Editing a minibinder against a Nudix hydrolase domain

The target was a Nudix hydrolase domain-containing protein from the Patescibacteria group. Its binding site was a stretch of strands, flanked by an N-terminal loop and a positively charged helix. Every structure and outcome here was computed, and none was measured.

Target sequence: MNKNLVLVSGAIVFREQHNKPEWFLIKHQDDDVWEIPKVTVRRGESSVRAALRMMGEKAFMTTRVLEEVGRAGGVTNINGKIVPQRYLYYLMLSKSFAKDIIGFPDANWFDYSQTVKKLSSKREKTMLKEARGVYKKWKKERKAKKKNP

Starting binder, 64 residues: QRSLSELVKSPEGAREVVRALKEYTGHNEEAFREELALIPDDELSEEDKERLLEVFREIVREEQ

Computed backbone of the complex, before any changes:
Amino acid sequence: MNKNLVLVSGAIVFREQHNKPEWFLIKHQDDDVWEIPKVTVRRGESSVRAALRMMGEKAFMTTRVLEEVGRAGGVTNINGKIVPQRYLYYLMLSKSFAKDIIGFPDANWFDYSQTVKKLSSKREKTMLKEARGVYKKWKKERKAKKKNP
Amino acid sequence: QRSLSELVKSPEGAREVVRALKEYTGHNEEAFREELALIPDDELSEEDKERLLEVFREIVREEQ
């Protein structure tokens, strides 16, 4: 298959606090830039598995993947060579409790508007918008099932 | 580090980007168009995408 495609899996993780979603961002230590957690997919690994692995290992967070919310393309530079890059973003539910310790050294939860404001990348702002749409559908369907089992 | 938009302004940069994408898509024009469509409009404008498609066609012709 394609040896030179770099796959990146993005984890758009939410939790519910007081019936409102909060979204998880991490901050780069060096430049004070907030971003959606993401990880390069390993050989032999699915992009879903990569997102779960990153959140478990780095955030000490148990999560559940609900849906792929979008894809984006681009290029990246590896050892002076331009290679194609593809991002896959997933809406993920945090199963961690409110008291859980966040494993990333600089991370926090924000409401939607704060999350959009903190993201500097249009790609990530767009993916967050898509994720919020999927979340709203998911929540509506979940409420409907509880009323009409 | 250089933005994709800046990189493709030069003919040399444009060809480099097209060759990188072509390694993934092969000579398949529809696959190449699909890869361009995944790139956000603020990272690569529609005008630049159309220009890169022409560069792709040129390179394919050169390589048969």

The binder's second helix lay against target Leu5 and Ile82. In its third helix, Glu35 formed a salt bridge with target Arg86, while Leu38 packed on target Arg71 and Ala72 and made a backbone-to-backbone hydrogen bond with Gly73. The following loop met target Lys122 and Arg123. Each variant was made from, and compared with, the best design so far, called the parent sequence. All edits were in the binder.

The first variant changed glutamate 16 to tyrosine, glutamate 35 to aspartate and aspartate 42 to glutamate, and gave much looser predicted binding. The original residues had met target Ile82, Arg86 and Lys122, respectively. The variant could not be placed reliably on the target, so the cause remained unclear.

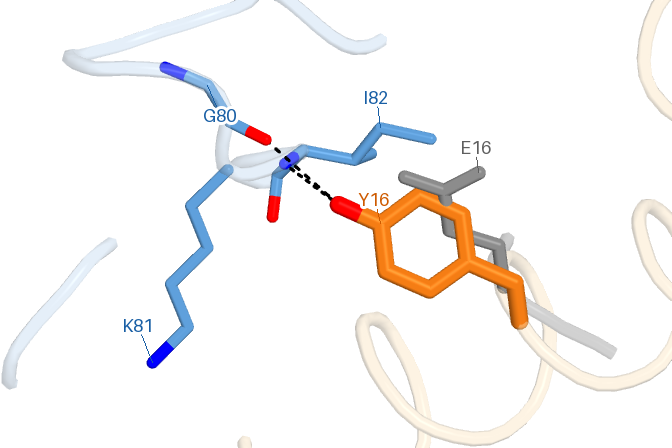
Glutamate 16 to tyrosine beside target Lys81 and Ile82, with the old side chain gray, the new one orange and target residues blue. Throughout, dashed lines are the polar contacts of just the one model drawn; the text follows the consensus of the predictions, so the two can differ.

With valine 18 to alanine and proline 40 to methionine, the binder was expected to bind more avidly. Position 18 made no lasting contact in either form. Pro40 had packed on target Arg123, and the longer, flexible methionine also reached Thr126. That reach plausibly outweighed lost contacts with target Asn2 and Asn4, though neither edit was tested alone. Both were carried forward.

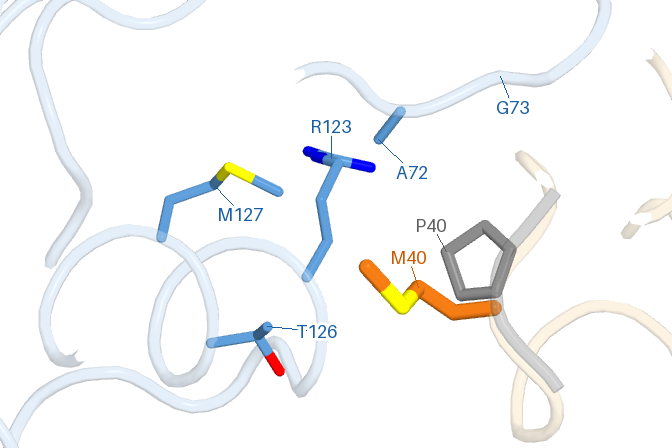
Proline 40 to methionine near target Arg123 and Thr126.

Leucine 38 to methionine with isoleucine 39 to valine was a large predicted loss for binding. Met38 kept the backbone hydrogen bond but traded target Arg71 for Arg86, and Val39 still lay on target Gly73. The altered packing at 38 may have contributed.

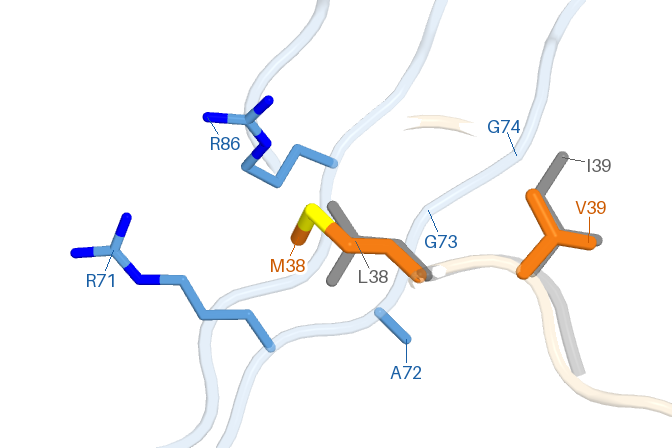
Leucine 38 to methionine and isoleucine 39 to valine near target Arg71, Gly73 and Arg86.

Relative to the parent sequence, leucine 38 to glutamate with methionine 40 to histidine made a far poorer binder in the model. No dependable bound arrangement emerged. Both original side chains were nonpolar and packed against target arginines, which suggested that polar replacements suited these spots badly.

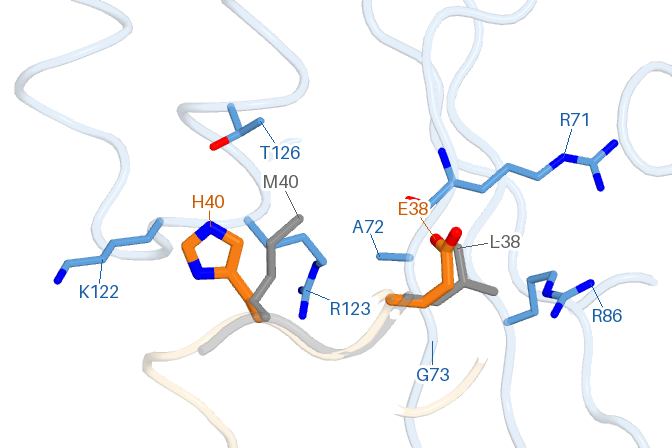
Leucine 38 to glutamate and methionine 40 to histidine near target Arg71, Ala72 and Arg123.

Leucine 38 to valine, alone, produced much looser predicted binding. Valine retained target Ala72 and the hydrogen bond to Gly73 but no longer reached Arg71. Regained contacts with target Asn2 and Asn4 did not compensate. The backbone bond was apparently insufficient without leucine's length and shape.

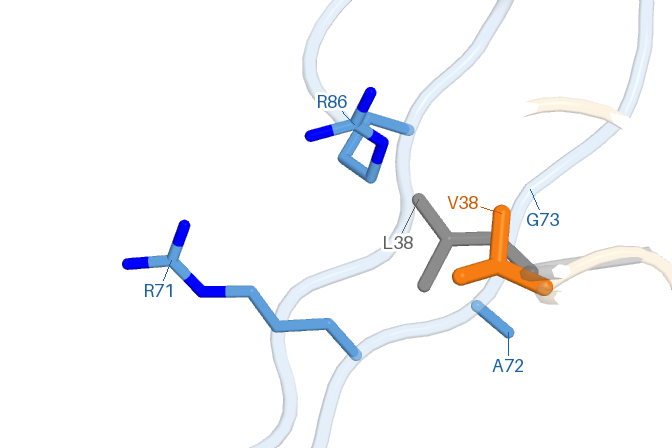
Leucine 38 to valine near target Arg71, Ala72 and Gly73.

With tyrosine 24 to leucine, the binder was predicted to hold the target more tightly. Tyrosine had packed on target Leu5. Leucine packed on both Leu5 and Pro84, and binder Ala20 gained target Val83. A compact aliphatic side chain probably nestled better into this nonpolar patch. The edit joined the parent sequence.

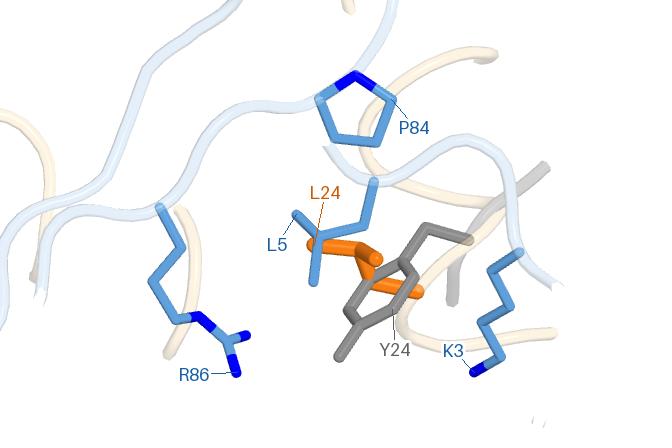
Tyrosine 24 to leucine near target Leu5 and Pro84.

Methionine 40 to leucine was a computed loss for binding. In the current parent sequence, methionine spanned target Lys122, Arg123 and Thr126, whereas leucine met only Arg123. Binder Leu38 and Ile39 also lost packing on target Arg71, Ala72 and Gly74. A long, unbranched chain seemed to help seat the whole segment.

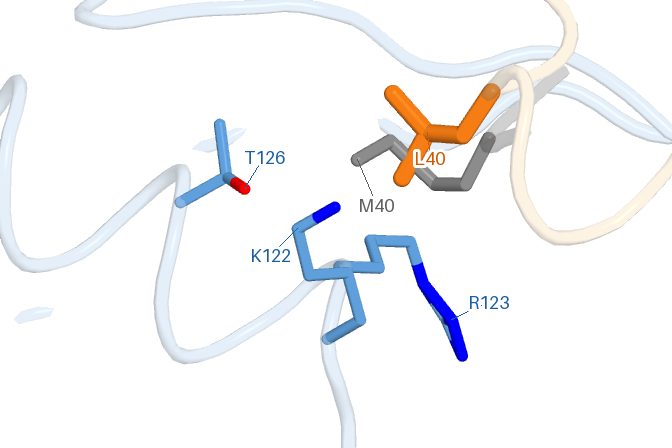
Methionine 40 to leucine near target Lys122, Arg123 and Thr126.

Leucine 4 to tyrosine, leucine 38 to alanine and isoleucine 39 to asparagine together made a much poorer predicted binder. Tyr4 packed on target Val75, which leucine had only grazed. However, Ala38 and Asn39 merely brushed the strand around target Gly73, the backbone hydrogen bond disappeared, and binder Asp41 and Glu43 lost their salt bridges to target Lys122 and Arg123. Removing nonpolar bulk likely unseated the loop.

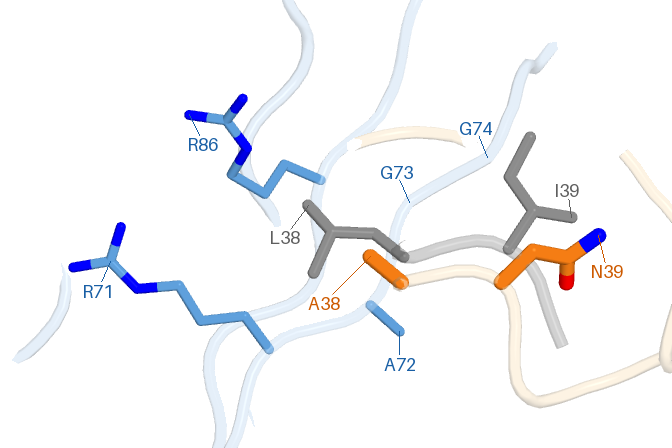
Leucine 38 to alanine and isoleucine 39 to asparagine near target Ala72, Gly73 and Gly74.

Leucine 7 to proline with glutamate 43 to methionine produced far looser modelled binding. Leu7's packing on target Ile82 and Glu43's salt bridge with Arg123 both vanished, and new contacts from binder Val17 and Leu21 did not make up for them. Proline tends to disrupt helices and methionine carries no charge, so either could have been responsible.

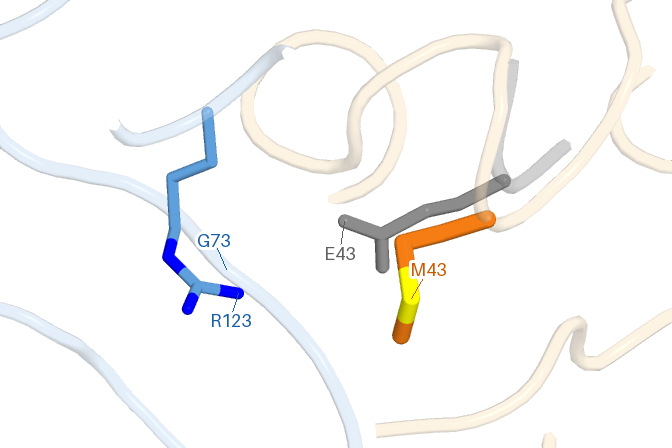
Glutamate 43 to methionine near target Gly73 and Arg123.

With glutamate 23 to threonine, leucine 38 to valine and isoleucine 39 to threonine, the binder was expected to bind far less avidly. Thr23 hydrogen-bonded to target Asn2, where glutamate had made only glancing contacts. Val38 and Thr39 hardly met the strand, and both the bond to target Gly73 and Asp41's bridge to target Lys122 were lost. This agreed with the result for Val38 alone.

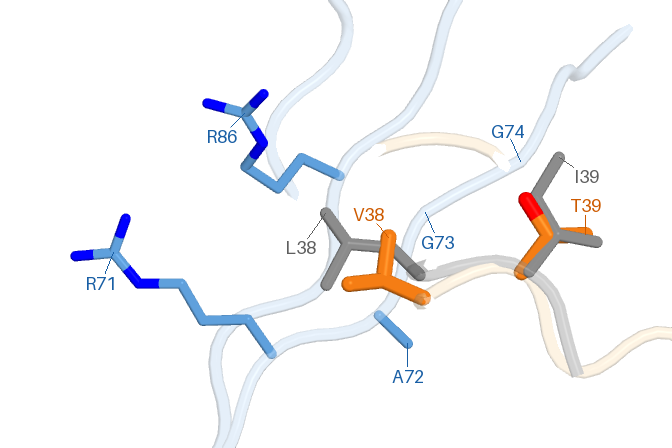
Leucine 38 to valine and isoleucine 39 to threonine near target Arg71, Gly73 and Gly74.

Leucine 21 to histidine, leucine 24 to tyrosine and glutamate 35 to tryptophan were together a predicted loss for binding. His21 and Tyr24 both packed on target Leu5 and Pro84, and Tyr24 made a backbone hydrogen bond with target Lys3. Trp35 lay across target Leu5, Gly74, Val75 and Pro84. However, the salt bridges to target Arg86 and Lys122 were gone, and broader packing may not have repaid their loss.

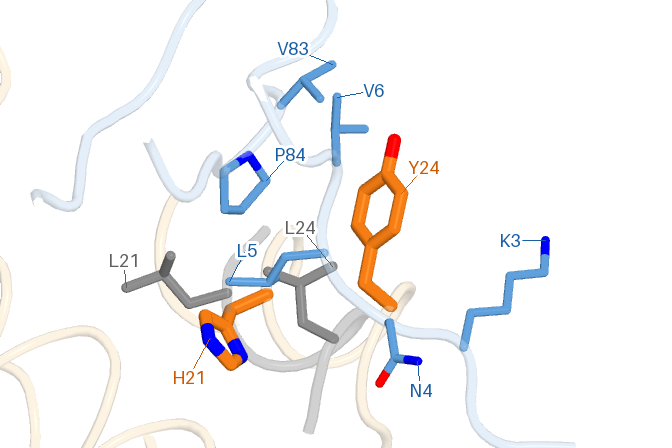
Leucine 24 to tyrosine and leucine 21 to histidine near target Leu5 and Pro84, with the old binder laid onto the new pose.

Leucine 24 to phenylalanine with leucine 38 to methionine made a far poorer binder by prediction. Phe24 kept target Leu5 but exchanged Pro84 for Asn2 and Arg86. Met38 preserved leucine's contacts, including target Arg71, and added Arg86. The contacts did not readily explain so large a drop.

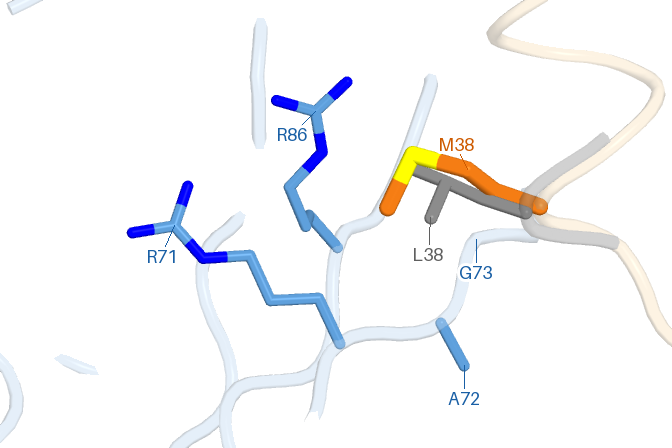
Leucine 38 to methionine near target Arg71, Ala72 and Arg86.

Glutamate 16 to aspartate, leucine 24 to isoleucine and aspartate 42 to leucine produced looser predicted binding. The first two kept their partners, but Leu42 abandoned target Lys122. Binder Asp41 switched its salt bridge from Lys122 to Arg123, and Leu38 lost target Arg71. A shifted loop was one possible cause.

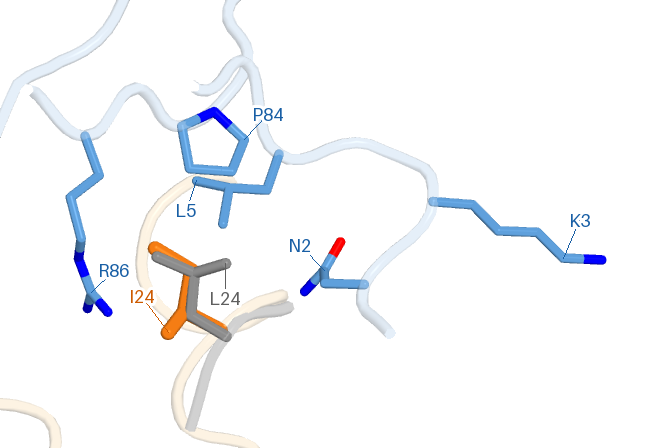
Leucine 24 to isoleucine near target Leu5 and Pro84.

With serine 3 to threonine, leucine 4 to isoleucine and leucine 21 to tyrosine, the binder was expected to bind more avidly. Position 3 stayed out of steady contact, while Ile4 turned a faint touch on target Val75 into packing. Leu21 had only skimmed the strands, but tyrosine packed on target Pro84 and hydrogen-bonded to the Gly74 backbone. Its ring and hydroxyl seemed suited to a nonpolar surface beside exposed backbone, though the credit could not be divided. All three edits were carried forward.

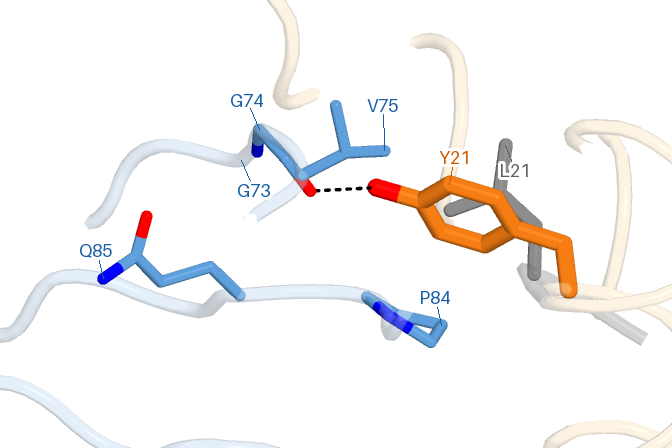
Leucine 21 to tyrosine near target Gly74, Val75 and Pro84.

Glutamate 54 to alanine was roughly binding-neutral in the model. Neither residue at this fourth-helix position engaged the target, although binder Tyr21 gained a contact with target Val75. The parent sequence was retained.

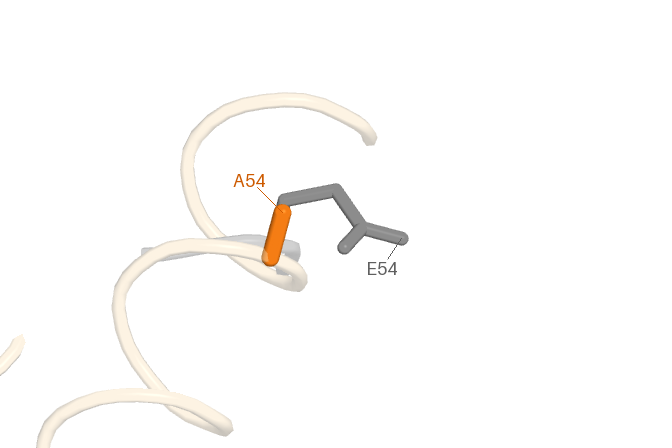
Glutamate 54 to alanine, with no target residue close enough to draw.

Valine 55 to alanine made a poorer predicted binder. This position also lay away from the target, so contacts offered no explanation. Valine may have supported the binder's own fold.

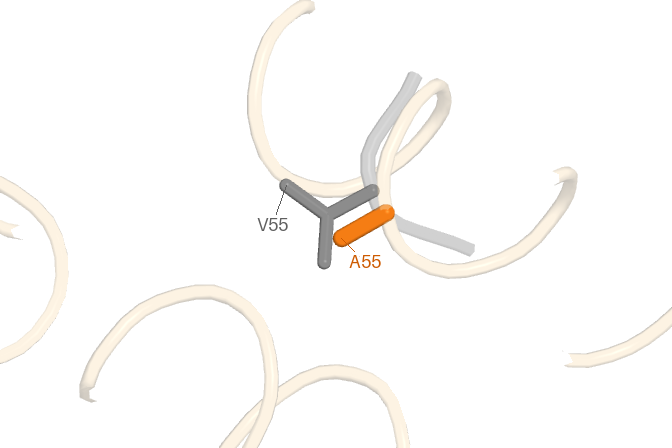
Valine 55 to alanine, with no target residue near enough to show.

Leucine 7 to histidine with glutamate 23 to aspartate produced about equivalent predicted binding. His7 packed on target Ile82, which leucine now only grazed. Asp23 gave up glutamate's salt bridge with target Lys81 and made a backbone hydrogen bond to Asn4. These changes may have balanced, and neither was kept.

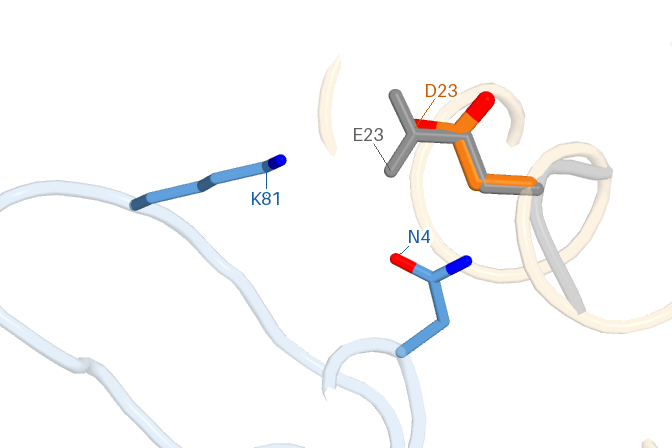
Glutamate 23 to aspartate near target Asn4 and Lys81.

The best design carried Thr3, Ile4, Ala18, Tyr21, Leu24 and Met40. It was predicted to bind far better than the starting binder, with a confidently modelled interface.

Final sequence: QRTISELVKSPEGAREVARAYKELTGHNEEAFREELALIMDDELSEEDKERLLEVFREIVREEQ

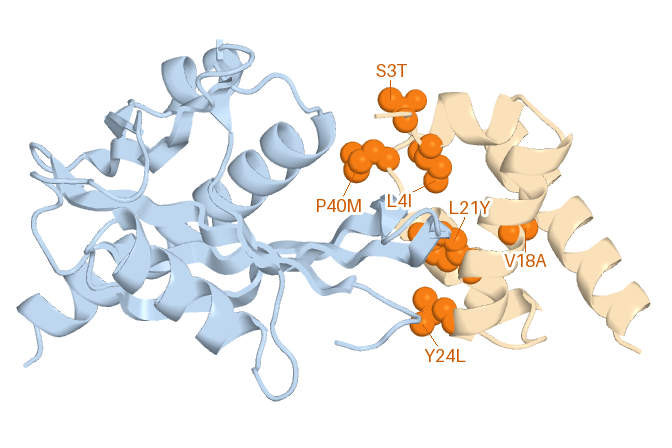
The final complex, with the target pale blue, the binder pale orange and side chains that differ from the start as orange spheres.

The predictions favored leucine at binder position 38, packed on target Arg71 and Ala72 with its backbone bonded to Gly73. Every variant that replaced it fared far worse. They favored methionine at 40, reaching the target helix, and leucine at 24, against target Leu5 and Pro84. With less certainty, because these changed only alongside other edits, they favored isoleucine at 4 and 39, tyrosine at 21, and acidic residues at 35, 42 and 43. Together with Asp41, those acids faced target Arg86, Lys122 and Arg123. Positions 23 and 54 appeared more tolerant. The predictions argued against smaller or polar residues at 38 to 40, aromatics at 24, trading the loop's charges for nonpolar groups, and trimming Val55.